# Designing a nanobody against a DUF3037 domain-containing protein

The target was a DUF3037 domain-containing protein from Bacteroidota, and the binder was a 124-residue nanobody.

Target sequence: MQEKNLYEYAIIRLLPNVEREEFLNVGLILFCKHKKFIKVAFEVDENRLKAFATIDVDFIKRNLLAFQQIANADKDAGLVATFDLPSRFRWLTAMRSSMIQTSRPHPGMCADLEKTFDRIYAQLVSQMEE

Starting design: EVQLVESGGGLVQPGGSLRLSCAASGRISDIVMMGWYRQAPGKGRELVAGILTDDGQRGYADSVKGRFTISRDNAKNTLYLQMNSLRPEDTAVYYCAFHEDRSLRAAYGEFDYWGQGTLVTVSS

Computed backbone of the complex, before any changes:
Amino acid sequence: MQEKNLYEYAIIRLLPNVEREEFLNVGLILFCKHKKFIKVAFEVDENRLKAFATIDVDFIKRNLLAFQQIANADKDAGLVATFDLPSRFRWLTAMRSSMIQTSRPHPGMCADLEKTFDRIYAQLVSQMEE
Amino acid sequence: EVQLVESGGGLVQPGGSLRLSCAASGRISDIVMMGWYRQAPGKGRELVAGILTDDGQRGYADSVKGRFTISRDNAKNTLYLQMNSLRPEDTAVYYCAFHEDRSLRAAYGEFDYWGQGTLVTVSS
């Protein structure tokens, strides 16, 4: 009998100019309160980013790493990293004035959180053209 | 626009207590996060404590957890920091800060509004 887990995910987005509302999907955050699970992964393809906009790639990498460190409550990752897991998820998924934002959270149910993360990441973040 | 004024700093013996106040004026209805930071001589500014305005979730630096308490009085637009069991390493200028939006900049400690600071000295 498989245990089902209620989770929420959001797509991590890069907005080089927030006011233009143009974005590129660059990562995924997935959260399950009851299993105390949170995972962030992202993809920094410099050629894709430079084709999208005039961007400081190192600045983007630093911000994506900071996003991940806050989600994981890493030591010295600032004030938001000191809050509980649901509060960190809500902060990160409700950001509005940052070049790094997310989609709205999307709920789901699954037996295996890691496999579900990998599946959603492959579907919505990993996109390759030949 | 928000203006912040700290008070309550001073000289105290190790093991003593102080209560810092941060009086806010102006429109604070859009403030999503409030915090206390400190800067010791020759060091960078560091987080002490913070509070989310929507649900009251509080966060503390490990170095002050269990000794300091952040609180607020919405009716008086005032943020407090109760500091107990003070140690010489708590000596610093203490700043309050308010922030209007959810952003990574706030997580880095880059808040919209800052007070002038109040000096706390813990010395024998």
């Amino acid at each position: 009998m498989q245990e089902k887990n209620l989770y929420e995910y959001a797509i991590i987005r890069l907005l080089p100019n927030v006011e233009r509302e143009e974005f590129l999907n660059v990562g995924l955050i997935l959260f399950c309160k009851h299993k105390k699970f949170i995972k962030v992964a992202f993809e920094v393809d410099e050629n894709r980013l430079k084709a999208f906009a005039t961007i400081d790639v190192d600045f983007i990498k630093r911000n994506l790493l900071a996003f991940q460190q806050i989600a994981n409550a890493d030591k010295d990752a600032g004030l938001v990293a000191t809050f509980d897991l649901p509060s960190r998820f809500r902060w990160l998924t409700a950001m509005r004035s940052s070049m790094i934002q997310t989609s709205r959270p999307h709920p789901g149910m699954c037996a295996d959180l890691e496999k579900t993360f990998d599946r959603i990441y492959a579907q919505l973040v990993s996109q390759m053209e030949e | 626009e928000v203006q912040l004024v700290e008070s309550g700093g001073g000289l105290v013996q190790p093991g003593g207590s102080l209560r810092l106040s941060c009086a806010a004026s102006g429109r604070i209805s859009d403030i999503v996060m409030m915090g206390w930071y400190r800067q010791a001589p020759g060091k960078g500014r560091e987080l002490v404590a913070g509070i989310l305005t929507d649900d009251g979730q509080r966060g503390y630096a490990d170095s002050v957890k269990g000794r300091f308490t952040i609180s607020r009085d919405n009716a008086k637009n005032t943020l407090y920091l109760q500091m107990n069991s003070l140690r010489p390493e708590d000596t610093a200028v203490y700043y309050c800060a308010f922030h209007e939006d959810r952003s990574l900049r706030a997580a880095y400690g880059e808040f919209d509004y800052w007070g002038q600071g109040t000096l706390v000295t813990v010395s024998s």

Residues are numbered sequentially along each chain, not by an antibody scheme. Every structure and outcome here is a computed prediction, with no laboratory measurement behind it.

The starting design sat against a largely helical face of the target. Val32 and Met33 in CDR1, Leu52 in CDR2 and framework Leu47 together covered the target's Leu79, Val80, Phe83 and Trp91. CDR3 ran past the target's Trp91 and Met95, placing Leu104 against target Phe67 and Ala107 against target Ile70. Each variant was compared with the parent sequence, meaning the best design up to that point.

## 1. M33L

Summary for M33L: a predicted improvement. Met33 had rested against the target's Leu79, Val80, Phe83 and Trp91, and leucine kept all but Val80. Shorter and less flexible, leucine may fit this hydrophobic patch with less loss of freedom. The variant became the parent sequence.

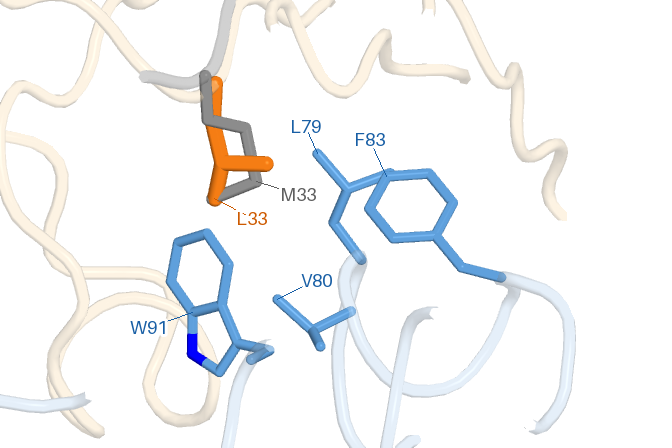
M33L by target Leu79, Val80, Phe83 and Trp91, with the old side chain gray, the new one orange and the target's residues blue. Dashes in these pictures mark polar contacts in a single prediction; some don't hold up in repeat predictions, and the text doesn't count them.

## 2. R58T+R102P+A107Y

R58T+R102P+A107Y was expected to weaken the complex greatly. In the parent sequence, Arg58 grazed target Phe83, Arg102 lay along target Trp91, Ala94 and Met95, and Ala107 met target Ile70. The variant could not be placed reliably, so no new contacts were available to explain the loss.

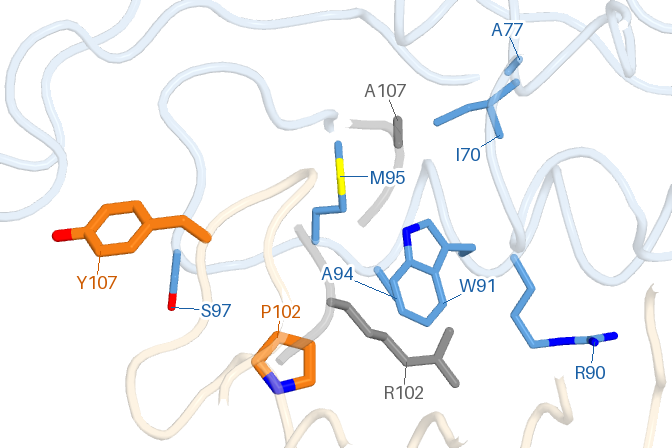
A107Y and R102P laid onto the parent's pose, near target Ile70, Trp91, Ala94 and Met95.

## 3. L33F+D55L+R58M

It seemed from the prediction that L33F+D55L+R58M was very unfavorable to binding. Leu33 had sat in the hydrophobic patch, while Asp55 and Arg58 only brushed target Ser87 and Phe83, respectively. No trustworthy pose emerged. Phenylalanine may have crowded the patch, but its effect was not isolated.

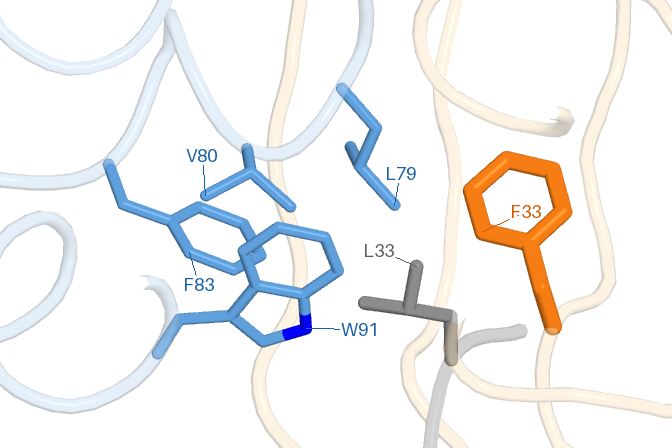
L33F beside target Leu79, Val80, Phe83 and Trp91.

## 4. G50L+R58W+S103Y

With G50L+R58W+S103Y in place, the binder was predicted to fall far short of the parent sequence. Gly50 and Arg58 had lain at the edge of target Phe83, and the backbone of Ser103 had hydrogen-bonded to target Trp91. Every substitution added bulk, but the uncertain pose left any clash conjectural.

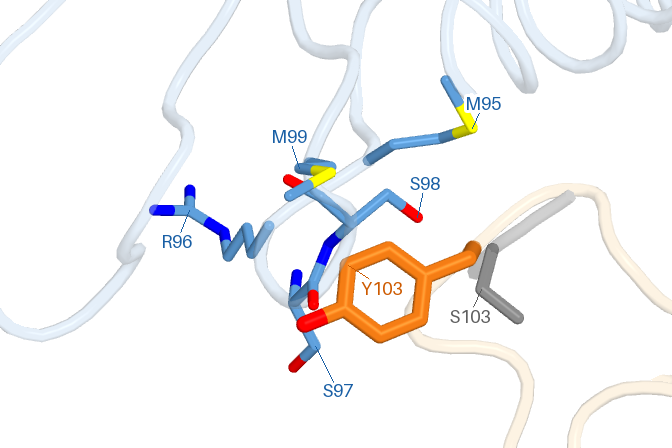
S103Y laid onto the parent's pose, beside the target stretch from Met95 to Met99.

## 5. L52W+S103R+Y108F

L52W+S103R+Y108F on the target: probable severe impairment. The substitutions enlarged Leu52, which had touched target Phe83 and Trp91, put a long cation at position 103, and removed the hydroxyl of Tyr108 near target Ala66. The binding position became uncertain, and the causes could not be separated.

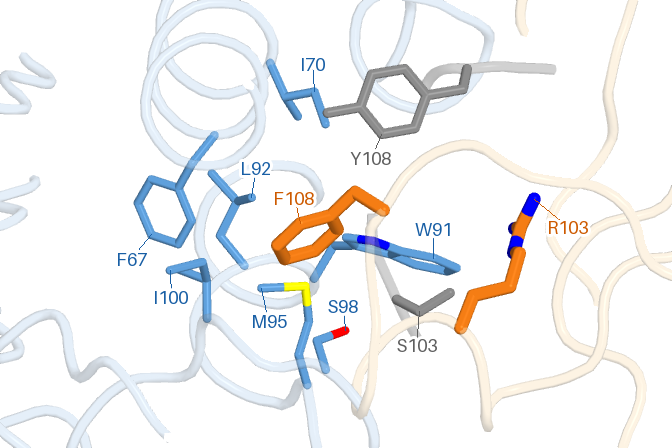
Y108F and S103R laid onto the parent's pose, near target Phe67, Ile70, Trp91 and Met95.

## 6. A107Y

Summary for A107Y: a large predicted setback. Alanine had fitted against target Ile70, whereas with tyrosine the binder had no dependable placement. This parent sequence apparently could not accommodate the ring, which may also account for variant 2.

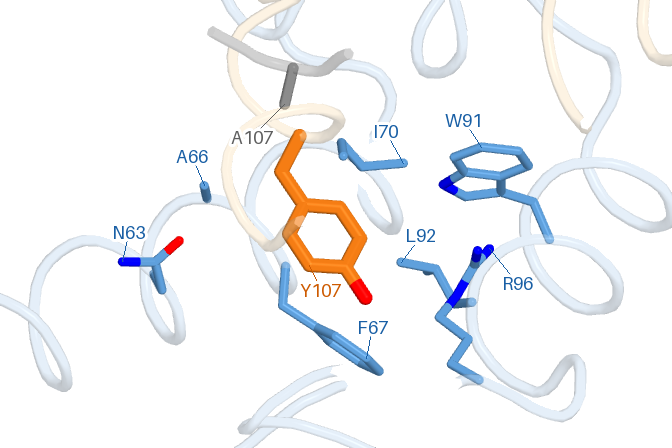
A107Y near target Asn63, Ala66, Phe67 and Ile70.

## 7. G50L

G50L was expected to weaken the complex substantially. Glycine had only skimmed target Leu79 and Phe83. Leucine pressed against both, and binder Gln57 gained contact with target Ser87. These added contacts did not explain the loss, though a side chain here may strain the surrounding structure.

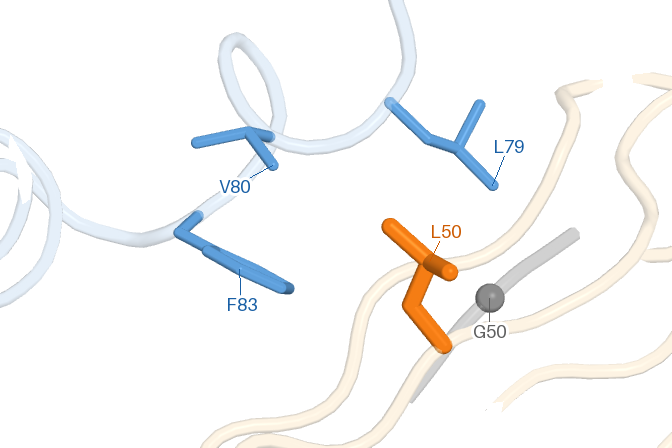
G50L beside target Leu79, Val80 and Phe83.

## 8. Q57S+H99L+R102P

It seemed that Q57S+H99L+R102P favored binding in the prediction. His99 had made no stable contact, but Leu99 reached target Trp91, plausibly extending the nonpolar cover over its ring. Pro102 retained arginine's contacts with target Trp91, Ala94 and Met95. Ser57 kept a hydrogen bond to target Ser87 while giving up glutamine's contacts with Phe83 and Asp84, and binder Leu47 gained target Gly78. No substitution could be credited alone, and all were carried forward.

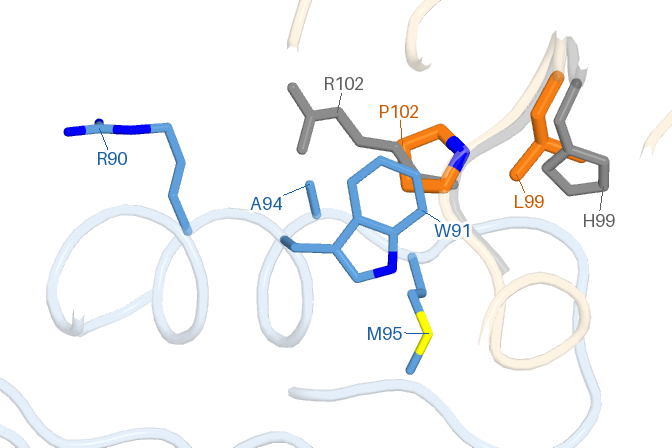
R102P and H99L beside target Arg90, Trp91, Ala94 and Met95.

## 9. L104H

With L104H in place, the binder was predicted to underperform the parent sequence badly. Leu104 had nestled among the target's Asn63, Phe67, Met95 and Ile100, and the histidine variant found no reliable pose. A polar ring probably suited this mostly hydrophobic site poorly.

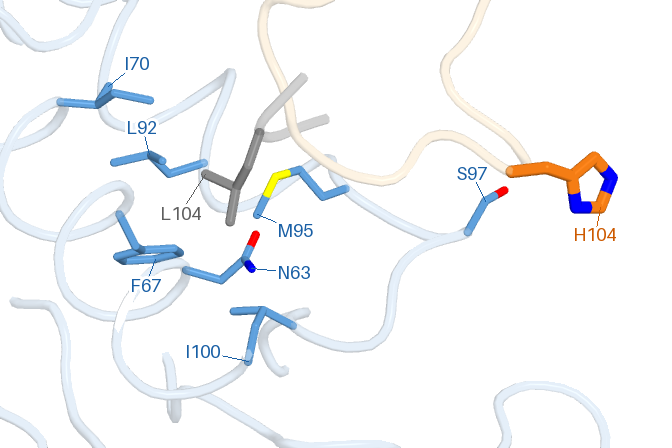
L104H laid onto the parent's pose, among target Asn63, Phe67, Met95 and Ile100.

## 10. R58T+P102Y+A107Y

R58T+P102Y+A107Y on the target: probable improvement. Where Ala107 had met only target Ile70, tyrosine also reached Ala66, Gln69 and Ala77 and hydrogen-bonded to Gln69. Tyr102 kept proline's partners, Thr58 stayed marginal, and Ser57 lost its bond to target Ser87. This became the parent sequence.

A107Y had been predicted to do harm in variant 6, so its effect evidently depended on context. Changes at binder positions 57, 58, 99 or 102 may have let the ring settle.

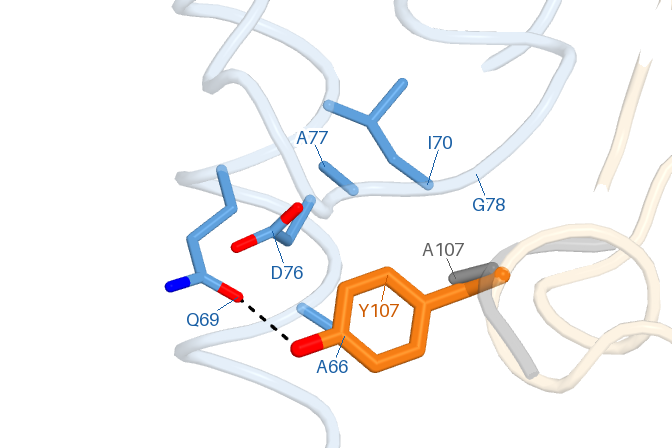
A107Y beside target Ala66, Gln69, Ile70 and Ala77.

## 11. D101V

Summary for D101V: a major predicted setback. Aspartate had lightly touched target Trp91 and Ser97, while valine grazed Met95 and Arg96. The binder shifted, and although its Leu33 gained target Val80, its Val32, Leu33 and Leu99 all left target Trp91. Asp101 may therefore help hold CDR3 in position despite touching little itself.

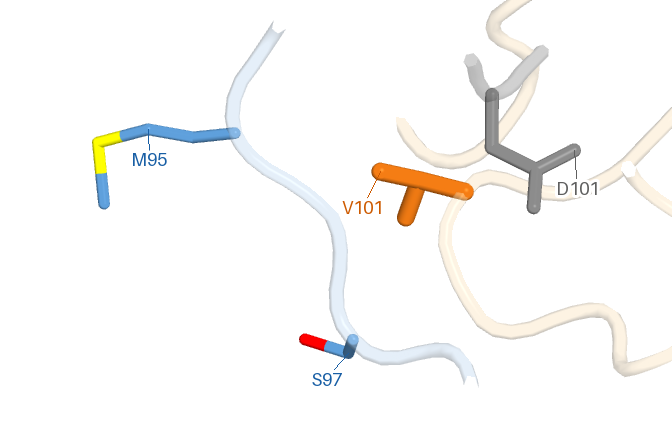
D101V near target Met95 and Ser97.

## 12. D101S+S103P+Y108L

D101S+S103P+Y108L was expected to weaken the complex sharply. Neither Ser101 nor Pro103 held a lasting contact, and the backbone bond from position 103 to target Trp91 disappeared. Leu108 traded tyrosine's hydrogen bond to target Asn63 for packing against Phe59, Arg62 and Asn63. Binder Leu104 left target Asn63 and Met95, and Tyr107 exchanged its bond to target Gln69 for one to the Leu92 backbone. Together these changes suggested a displaced CDR3.

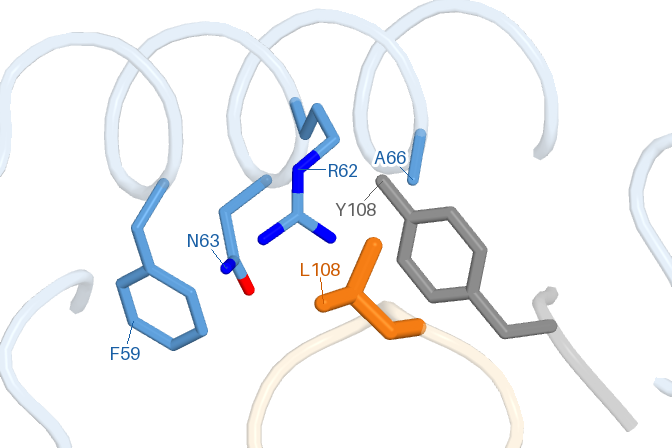
Y108L near target Phe59, Arg62, Asn63 and Ala66, with the old binder laid onto the new pose.

## 13. L52V+L99V+D101K

It seemed that L52V+L99V+D101K was highly unfavorable to predicted binding. Both leucines had rested on target Trp91, with Asp101 at its edge, and the variant had no credible placement. Valines may have been too short, or the charge reversal may have disturbed the loop.

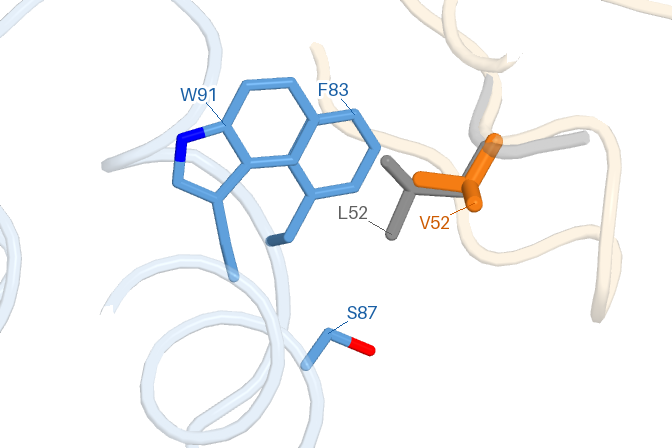
L52V laid onto the parent's pose, near target Phe83, Ser87 and Trp91.

## 14. S103I

With S103I in place, the binder was predicted to underperform the parent sequence. The backbone hydrogen bond to target Trp91 gave way to glancing contacts with Trp91, Met95, Arg96 and Ser98. A bulky, branched side chain probably kept the backbone from approaching as closely.

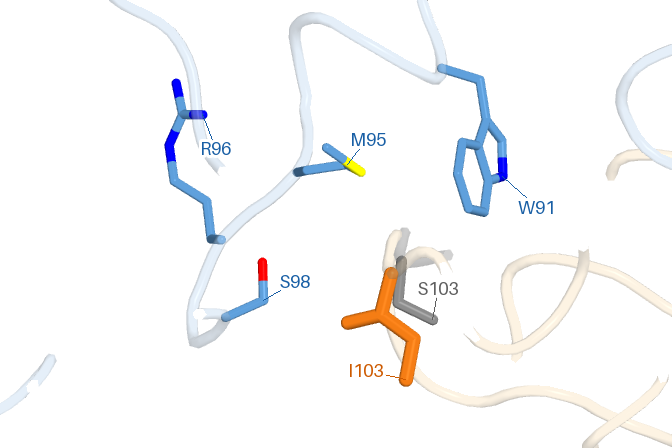
S103I beside target Trp91, Met95, Arg96 and Ser98.

## 15. L33Y

L33Y on the target: probable severe impairment. Tyrosine met the same target residues as leucine, namely Leu79, Phe83 and Trp91. Binder Leu47 lost target Gly78, and Asp101 gained a hydrogen bond to target Ser97. So little change hardly explained the result, but a large, hydroxyl-bearing ring may fit this patch poorly.

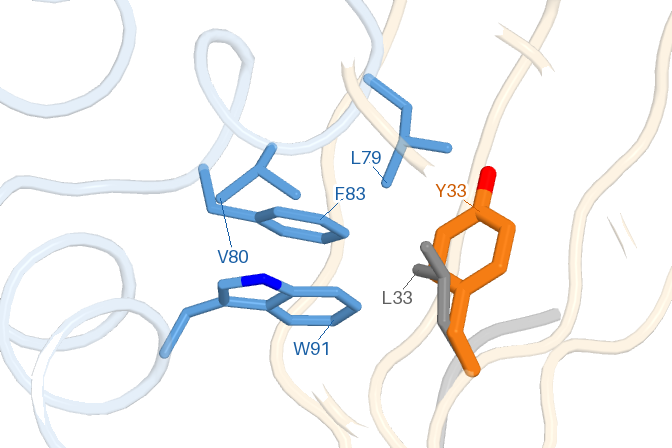
L33Y beside target Leu79, Val80, Phe83 and Trp91.

## 16. L33I+L99I+Y108R

Summary for L33I+L99I+Y108R: a large predicted setback. Ile33 lost target Phe83 and Ile99 lost target Trp91, while Arg108 preserved the hydrogen bond to target Asn63. Binder Leu104 gained contacts, but the backbone bond from Ser103 vanished. Isoleucine branches nearer the backbone than leucine, and that shape may have mattered, although neither swap was tested alone.

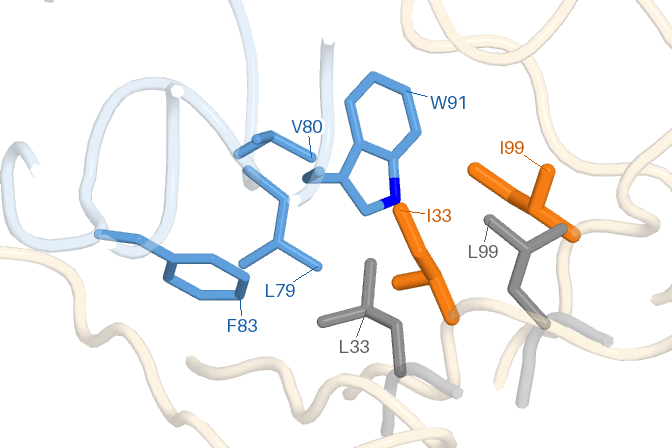
L33I and L99I near target Leu79, Val80, Phe83 and Trp91.

## 17. T58V

T58V was expected to leave the complex essentially unchanged. Both side chains only brushed target Thr82 and Phe83, and binder Ser57 regained its bond to target Ser87. Threonine's hydroxyl seemed to matter little at this edge, and the parent sequence was retained.

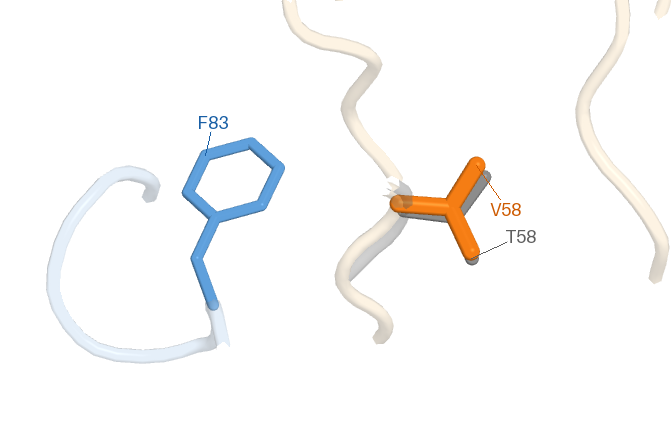
T58V beside target Phe83.

## 18. Y107G

It seemed from the prediction that Y107G was unfavorable to binding. Tyrosine's packing and its hydrogen bond to target Gln69 were replaced by faint contact with target Ala77, Gly78 and Leu79. Binder Tyr102 gained target Arg96, but it and Leu104 lost target Met95, and Tyr108 lost its bond to target Asn63. The ring probably steadied its neighbors as well as making its own contacts.

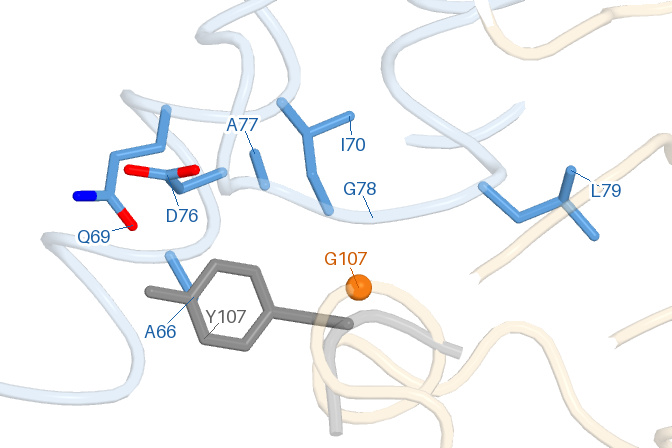
Y107G near target Ala66, Gln69, Ile70, Ala77, Gly78 and Leu79.

## The resulting design and what the target wants

The best design was variant 10, which differed from the start by M33L+Q57S+R58T+H99L+R102Y+A107Y. Its interface was modelled with confidence, and it was predicted to bind far better than the starting design.

Final design: EVQLVESGGGLVQPGGSLRLSCAASGRISDIVLMGWYRQAPGKGRELVAGILTDDGSTGYADSVKGRFTISRDNAKNTLYLQMNSLRPEDTAVYYCAFLEDYSLRAYYGEFDYWGQGTLVTVSS

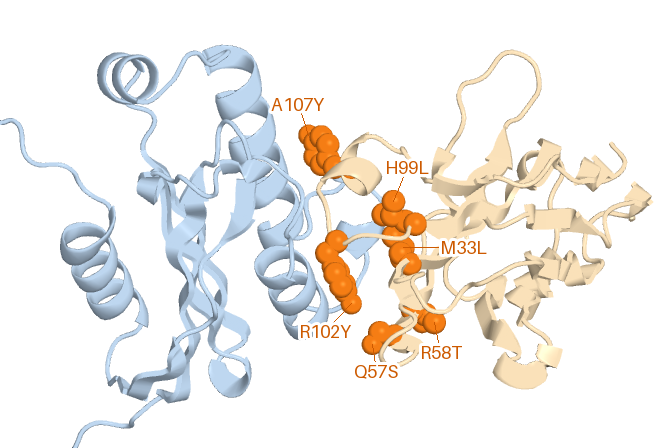
The whole final complex, with the target pale blue, the binder pale orange and the side chains that differ from the start as orange spheres.

The predictions favored a close-fitting hydrophobic cover over the target's Trp91, Phe83 and Leu79, supplied by binder Val32, Leu33, Leu47, Leu52 and Leu99. Leucine was the best residue tried at position 33. In CDR3 they favored Leu104 against target Phe67 and Met95, a small Ser103 whose backbone could bond to target Trp91, and Asp101, probably for loop positioning. Tyr107 was favored against target Gln69 and Ile70, but only after other substitutions had been made.

Around this core, binder Asp54 and Asp55 formed salt bridges with target Arg90, and Tyr108 hydrogen-bonded to target Asn63, although none was tested alone. Position 102 kept similar contacts as arginine, proline or tyrosine, and position 58 accepted threonine or valine.

The predictions argued against aromatic bulk at position 33, leucine in place of Gly50, valine at 101, a bulky residue at 103 and a polar ring at 104. Above all, they favored keeping target Trp91 covered, since extra contacts elsewhere did not make up for leaving it.